The binder, an antibody Fv, covered a surface of helices, strands and loops on an NADH dehydrogenase from Bacteroidota, possibly a single domain of that enzyme. All structures and changes in binding described here were computed, and none was measured.

Target sequence: MAEKIEITICLGSSCFSRGNGKALKAINAFLEENKLKDKVFFHGELCTGNCAKGPILKVEDKLYEEVDPDSVVEILNGVFGLV

Starting antibody: VH: QVQLVQSGAEVKKPGSSVKVSCKASGYTEDYDFLHWVRQAPGQGLEWIGYIWLFNDNTEYNQKFKDKATITADESTNTAYMELSSLRSEDTAVYYCARLRGDPYYWGQGTLVTVSS VL: DIQMTQSPSTLSASVGDRVTITCSASSSVYELHWYQQKPGKAPKLLIYTASNLASGVPARFSGSGSGTEFTLTISSLQPDDFATYYCHQTSSKPYTFGQGTKVEVK

Backbone model:
Amino acid sequence: MAEKIEITICLGSSCFSRGNGKALKAINAFLEENKLKDKVFFHGELCTGNCAKGPILKVEDKLYEEVDPDSVVEILNGVFGLV
Amino acid sequence: QVQLVQSGAEVKKPGSSVKVSCKASGYTEDYDFLHWVRQAPGQGLEWIGYIWLFNDNTEYNQKFKDKATITADESTNTAYMELSSLRSEDTAVYYCARLRGDPYYWGQGTLVTVSS
Amino acid sequence: DIQMTQSPSTLSASVGDRVTITCSASSSVYELHWYQQKPGKAPKLLIYTASNLASGVPARFSGSGSGTEFTLTISSLQPDDFATYYCHQTSSKPYTFGQGTKVEVK
Repeated sequence: MAEKIEITICLGSSCFSRGNGKALKAINAFLEENKLKDKVFFHGELCTGNCAKGPILKVEDKLYEEVDPDSVVEILNGVFGLV
Repeated sequence: QVQLVQSGAEVKKPGSSVKVSCKASGYTEDYDFLHWVRQAPGQGLEWIGYIWLFNDNTEYNQKFKDKATITADESTNTAYMELSSLRSEDTAVYYCARLRGDPYYWGQGTLVTVSS
Repeated sequence: DIQMTQSPSTLSASVGDRVTITCSASSSVYELHWYQQKPGKAPKLLIYTASNLASGVPARFSGSGSGTEFTLTISSLQPDDFATYYCHQTSSKPYTFGQGTKVEVK
């Protein structure tokens, strides 16, 4: 638990309608392809408190606004040090 | 179209347990949240908790964290809620609902009556 | 916990009336939903995220508001609209409902 990275995706009405359903699938594919599922605790939330700036992805304490399926992959590449 | 069908009414004695089921039929999404909500006779609605069907992570209203246990079986599209240590104040209709930003699919409700 | 307070608790109205129900939150919410419930039935979603009309809901229903103050409006009450209405927030756990507003025949 202490070694896992916490990832939270907002799936409330606003974030979902702006593309976070597709971003969720992109994140899941990324974690499977890179064999990282054991290194992540993945949360879904209905509201992160930042819905107006959605879609929202949170990685540990860092909040990413206006994400899309491509940018979440870029964020995760950075988080896990992949090229 | 999604339909949620819950198990039938239960009559239980204080101190016992009950397990209510909620089966989804029709097309469902694996990233939906499945919530449980209760309504005591003549009263309002009270959120118990949810399970995120994507990975079975659960969250509970603190009031119910020692009362309710929510699980799901993806192979049968069925969610469950077990209520333990039943008391007369647990008498209520218990609803399941599939919510994903657009919370509009509810089960028909399951009446659980706790009486001596 | 965010308390949701509805006003009025009971409302007597006639067919054709404009009906307004308010919901006050003890702190700011974004995910605010409105439900209709008839006796012996599960709640039915009317409005999600303050102002979006749910699929299959008649256009006479509308929602407005933001922050801590929200309104459900029925522009011209129909016989099918006599029911109890609940607001519900899913912005902060635990998710909470208003105490309900019963709309009954005058």

Numbering ran sequentially along each chain, and residues named without a chain belong to the target. Each mutant was built from and compared with the baseline, the best design up to that point.

## Mutant 1

Heavy-chain F to W at position 33 and F to Y at position 54 accompanied light-chain Y to S at position 30. The old residues touched, respectively, L11 and G44 through L46; L24, N28 and F42; and C51. Our model suggested that these substitutions hindered recognition of the target. No reliable binding arrangement emerged, and the cause could not be isolated.

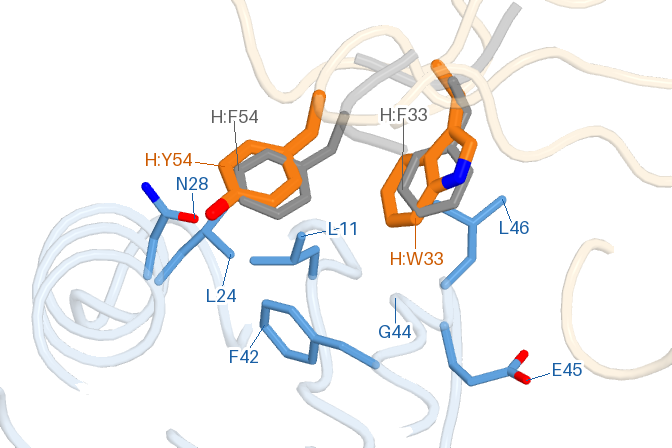
Heavy-chain F to W at position 33 and F to Y at position 54 (old gray, new orange), with target L11, F42 and L46 (blue). Throughout, dashed lines are the polar contacts of just the one model drawn; some don't hold up in repeat predictions, and the text doesn't count them.

## Mutant 2

Heavy-chain F to N at position 33 replaced the CDR-H1 ring lying against L11 and L46. In this binder, the substitution was predicted to reduce binding. Placement became uncertain, probably because a small polar amide could not cover those leucines.

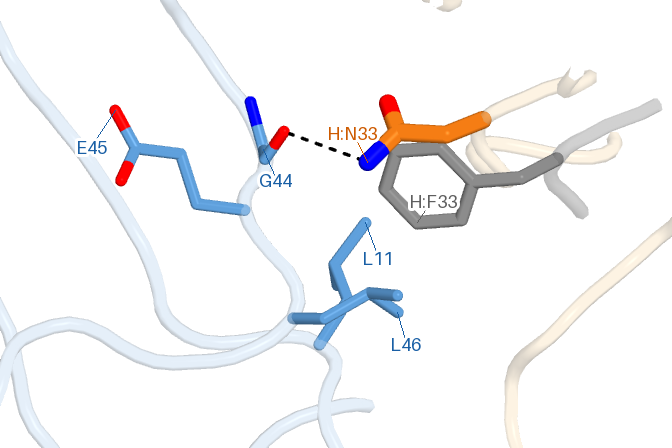
Heavy-chain F to N at position 33, with target L11 and L46.

## Mutant 3

Heavy-chain D to S at position 102 altered a CDR-H3 residue with no lasting target contact. As a result, predicted affinity was neither appreciably gained nor lost. The serine grazed S13, and hydrogen bonds to S13 appeared elsewhere without evident benefit. The baseline stayed.

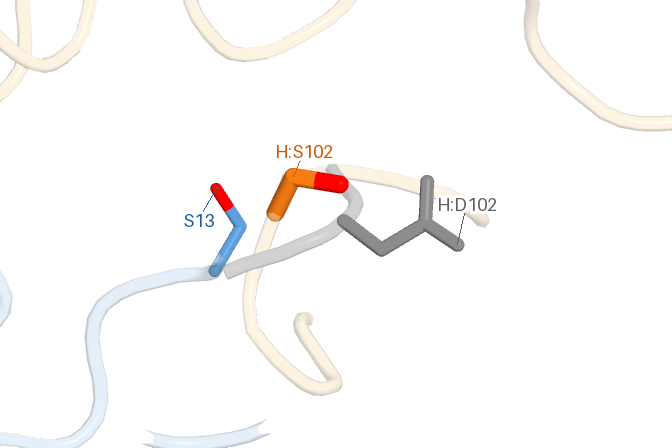
Heavy-chain D to S at position 102, with target S13.

## Mutant 4

Heavy-chain W to L at position 52 came with N to M at position 55, both in CDR-H2. The tryptophan covered L11, L24 and F42 through G44, while the asparagine hydrogen-bonded to the F42 backbone. The computed outcome for target engagement was a loss. No dependable complex emerged, perhaps because leucine covered less surface and methionine lacked the amide.

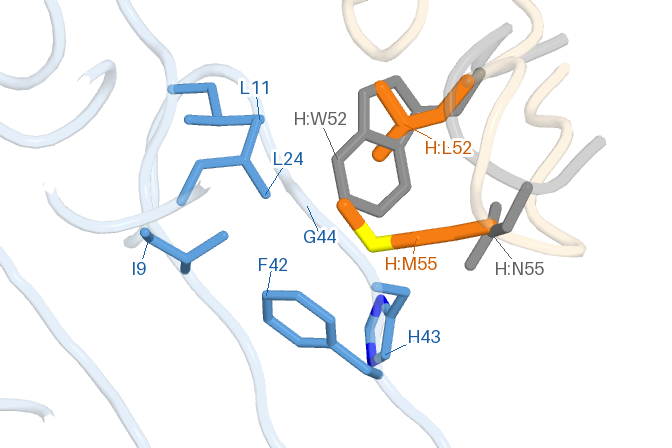
Heavy-chain W to L at position 52 and N to M at position 55, with target L24 and F42.

## Mutant 5

Heavy-chain F to N at position 33, over L11 and L46, joined light-chain S to F at position 91, against C47. The model suggested that the pair left affinity lower than before. Contacts were unresolved, and the heavy-chain substitution had already hurt on its own.

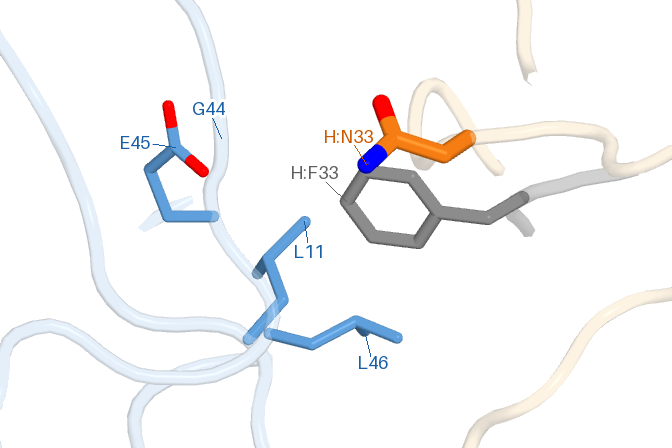
Heavy-chain F to N at position 33, with target L11 and L46.

## Mutant 6

Light-chain S to T at position 91 enlarged the CDR-L3 residue touching C47. Our model suggested that this scarcely affected recognition. Threonine kept the contact, apparently finding room for its extra methyl group, but was not carried forward.

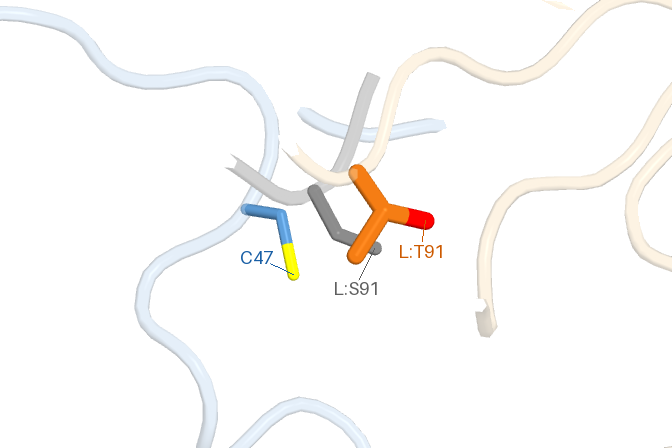
Light-chain S to T at position 91, with target C47.

## Mutant 7

Heavy-chain F to P at position 33 replaced the ring over L11 and L46. This was predicted to reduce binding. The antibody had no clear placement; proline probably lacked the necessary reach and may have distorted the loop.

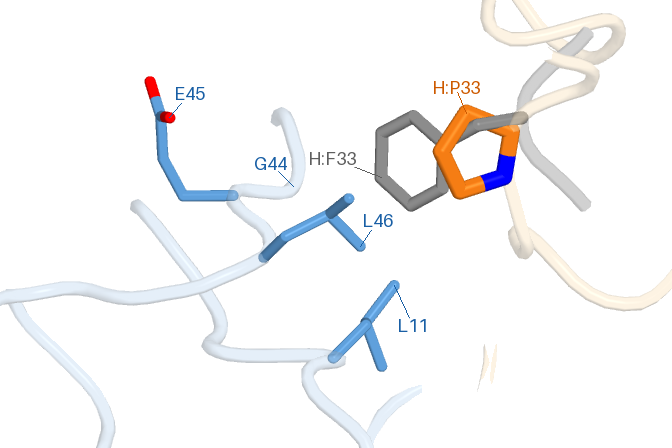
Heavy-chain F to P at position 33, with target L11 and L46.

## Mutant 8

The heavy-chain substitutions were F to N at position 54, N to D at position 57 and L to N at position 99. The phenylalanine rested on L24, N28 and F42, the asparagine hydrogen-bonded to the F42 backbone, and the leucine made no persistent contact. As a result of these substitutions, considerable predicted affinity was gained, and all three entered the baseline.

Heavy-chain N54 now hydrogen-bonded to N28, heavy-chain D57 did so to H43, and heavy-chain N99 brushed L46. Polar partners plausibly suited N28 and H43, although no substitution could be credited individually.

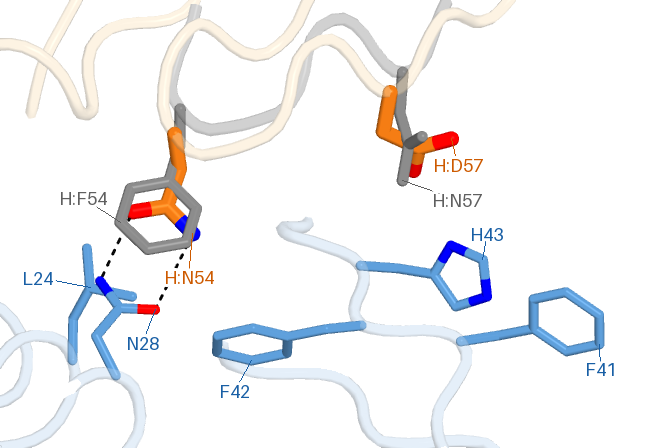
Heavy-chain F to N at position 54 and N to D at position 57, with target N28 and H43.

## Mutant 9

Heavy-chain Y to F at position 31 accompanied N to T at position 54. The tyrosine lay against F16, L24 and K25, and the asparagine hydrogen-bonded to N28. The modelled outcome for engagement was a loss. Phenylalanine preserved the packing, whereas threonine only grazed N28, making the missing hydrogen bond the likelier cause.

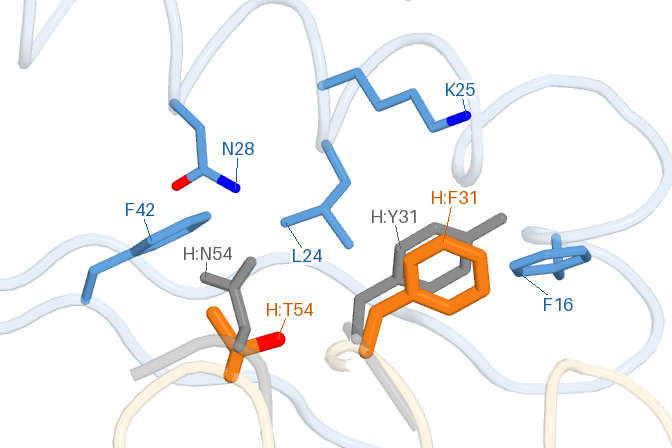
Heavy-chain Y to F at position 31 and N to T at position 54, with target K25 and N28.

## Mutant 10

Heavy-chain Y to D at position 31 replaced the CDR-H1 ring touching F16, L24 and K25. The model suggested that this left affinity higher than before, and it joined the baseline. Aspartate kept the L24 contact and formed a salt bridge with K25, as did heavy-chain E29. Charge pairing apparently outweighed both the loss of a backbone hydrogen bond from heavy-chain G101 to S13 and the new proximity of positively charged heavy-chain R100 to K25.

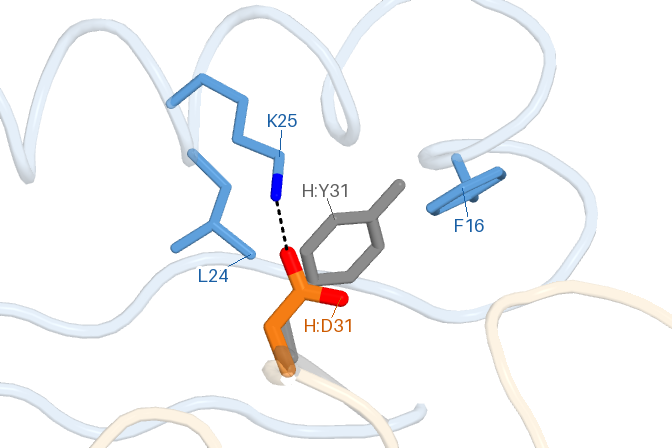
Heavy-chain Y to D at position 31, with target L24 and K25.

## Mutant 11

Heavy-chain W to Q at position 52 joined light-chain T to L at position 90. The tryptophan spanned L11, L24 and F42 through G44, and the threonine touched L46. Our model suggested that the pair severely hindered recognition. No trustworthy arrangement remained, plausibly because glutamine could not replace the broad aromatic surface.

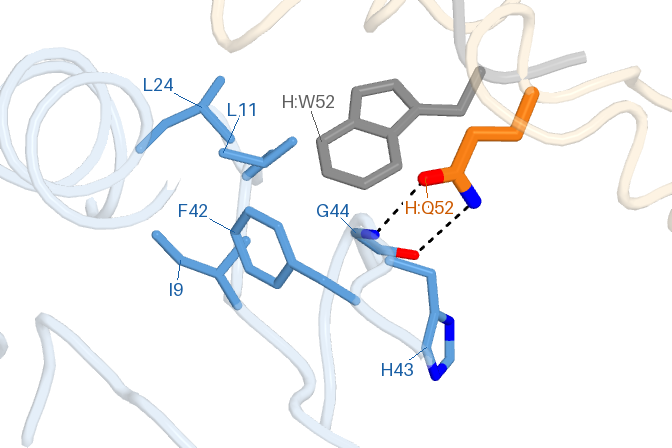
Heavy-chain W to Q at position 52, with target L11, L24 and F42.

## Mutant 12

Heavy-chain W to I at position 52 and N to D at position 54 altered that same tryptophan and the partner of N28. In this binder, they were predicted to reduce binding sharply. Contacts could not be assigned; isoleucine may have been too small, though the added charge could also have contributed.

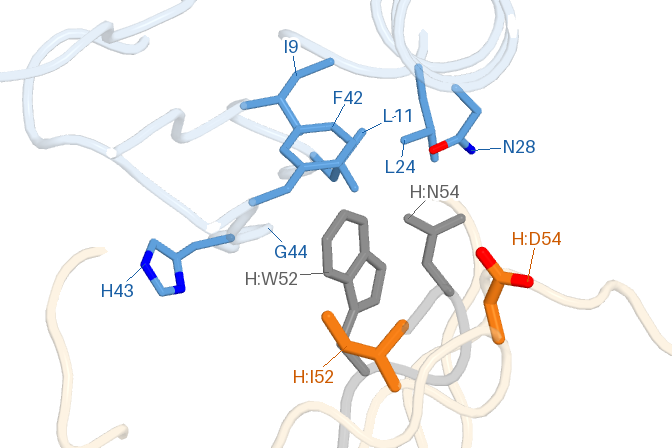
Heavy-chain W to I at position 52 and N to D at position 54, overlaid on the baseline pose, with target N28 and F42.

## Mutant 13

Heavy-chain R to Y at position 100 and G to A at position 101 accompanied light-chain Y to S at position 95. The arginine touched F16, the glycine skimmed L11, S13 and F16, and the tyrosine met L46. As a result of the substitutions, predicted affinity was lost.

The new tyrosine contacted L11 and F16, and alanine met G12 and S13. However, serine no longer reached L46, and light-chain S91 left C47. These losses may have outweighed the added contacts.

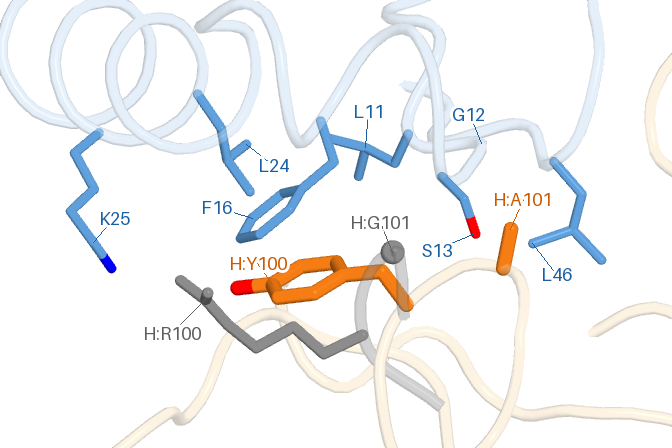
Heavy-chain R to Y at position 100 and G to A at position 101, with target S13 and F16.

## Mutant 14

Heavy-chain N to L at positions 55 and 99 joined light-chain T to W at position 90. The first asparagine hydrogen-bonded to the F42 backbone, the second brushed L46, and the threonine rested on L46. The computed outcome for engagement was a large loss. The complex was poorly defined, possibly through a missing hydrogen bond or crowding by tryptophan.

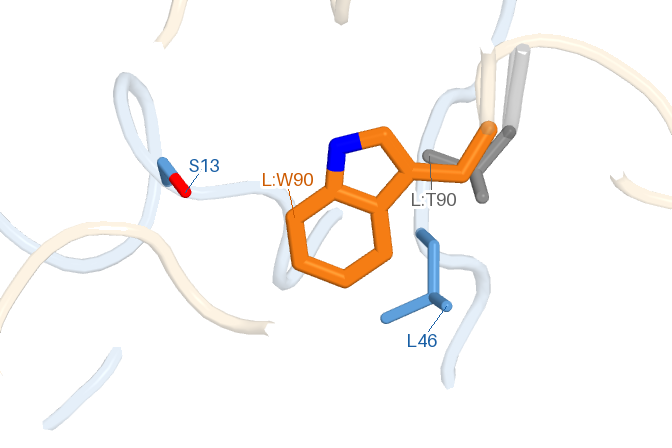
Light-chain T to W at position 90, with target S13 and L46.

## Mutant 15

Heavy-chain Y to F at position 50, in CDR-H2, accompanied P to S at position 103, in CDR-H3. The tyrosine hydrogen-bonded to the G44 backbone, while the proline had no regular target contact. The model suggested that the pair left affinity higher, and both entered the baseline. Phenylalanine merely grazed G44 and serine found no steady partner, so the contacts did not explain the gain.

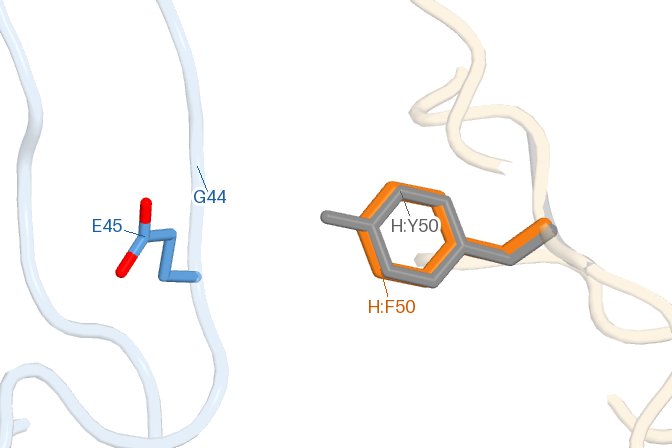
Heavy-chain Y to F at position 50, with target G44 and E45.

## Mutant 16

Heavy-chain F to Y at position 33, over L11 and L46, joined light-chain S to F at position 91, against C47. Our model suggested that these greatly hindered recognition. No credible placement emerged; either burying a hydroxyl or adding bulk beside C47 could have been responsible.

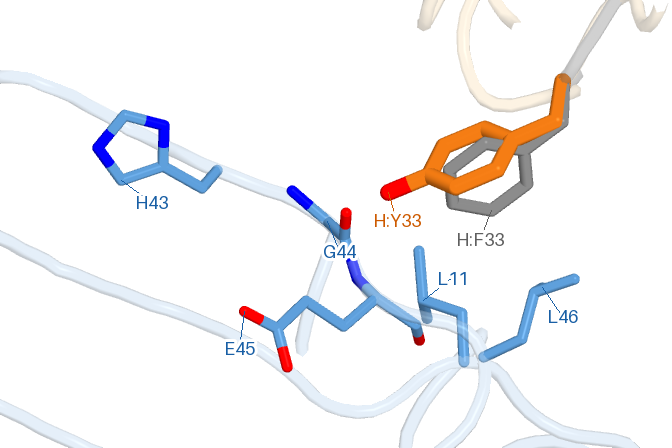
Heavy-chain F to Y at position 33, overlaid on the baseline pose, with target L11 and L46.

## Mutant 17

Heavy-chain R to M at position 100 and G to L at position 101, both beside F16, accompanied light-chain Y to W at position 30, against C51. Together they were predicted to reduce binding markedly. Leucine reached S13, F16 and S17, but methionine lost F16, tryptophan shifted to G49, and light-chain E31 lost its hydrogen bond to S13. The added bulk may have disturbed the fit.

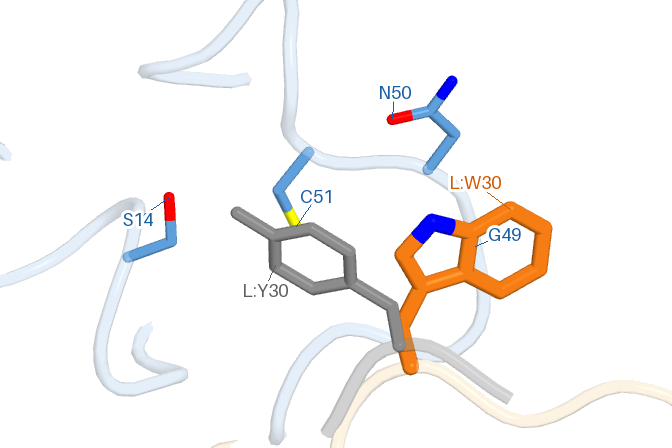
Light-chain Y to W at position 30, with target G49 and C51.

## What the predictions favored

The best design was mutant 15, predicted to bind far better than the start. It carried heavy-chain D31, F50, N54, D57, N99 and S103, with the light chain unchanged.

Final antibody: VH: QVQLVQSGAEVKKPGSSVKVSCKASGYTEDDDFLHWVRQAPGQGLEWIGFIWLNNDDTEYNQKFKDKATITADESTNTAYMELSSLRSEDTAVYYCARNRGDSYYWGQGTLVTVSS VL: DIQMTQSPSTLSASVGDRVTITCSASSSVYELHWYQQKPGKAPKLLIYTASNLASGVPARFSGSGSGTEFTLTISSLQPDDFATYYCHQTSSKPYTFGQGTKVEVK

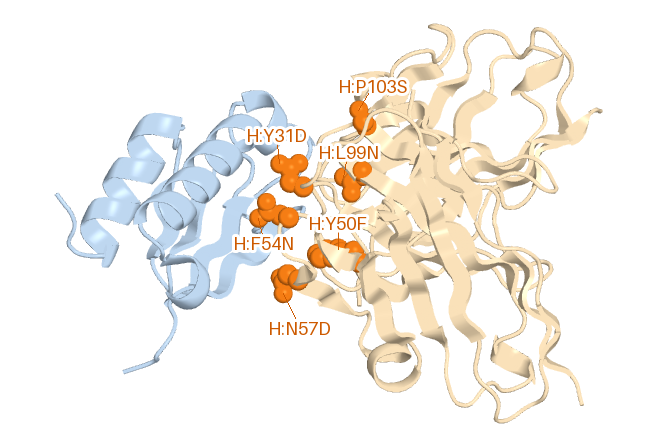
The final complex, with the target pale blue, the binder pale orange and substituted side chains as orange spheres.

The predictions favored an aromatic core of heavy-chain F33 and W52 over the target's L11, L24, F42 and L46. Every mutant altering either fared worse, although only position 33 was tested alone. Around that core, they favored polar heavy-chain partners: an acid at position 31 for K25 and, on evidence from combined substitutions, amides at 54 and 55 for N28 and the F42 backbone, with an acid at 57 for H43.

They also favored keeping light-chain Y30 against C51, light-chain T90 and Y95 against L46, and a small residue at light-chain position 91. The changes to avoid were replacement of the core aromatics and, more tentatively, added bulk at heavy-chain position 101 or large side chains at light-chain positions 90 and 91.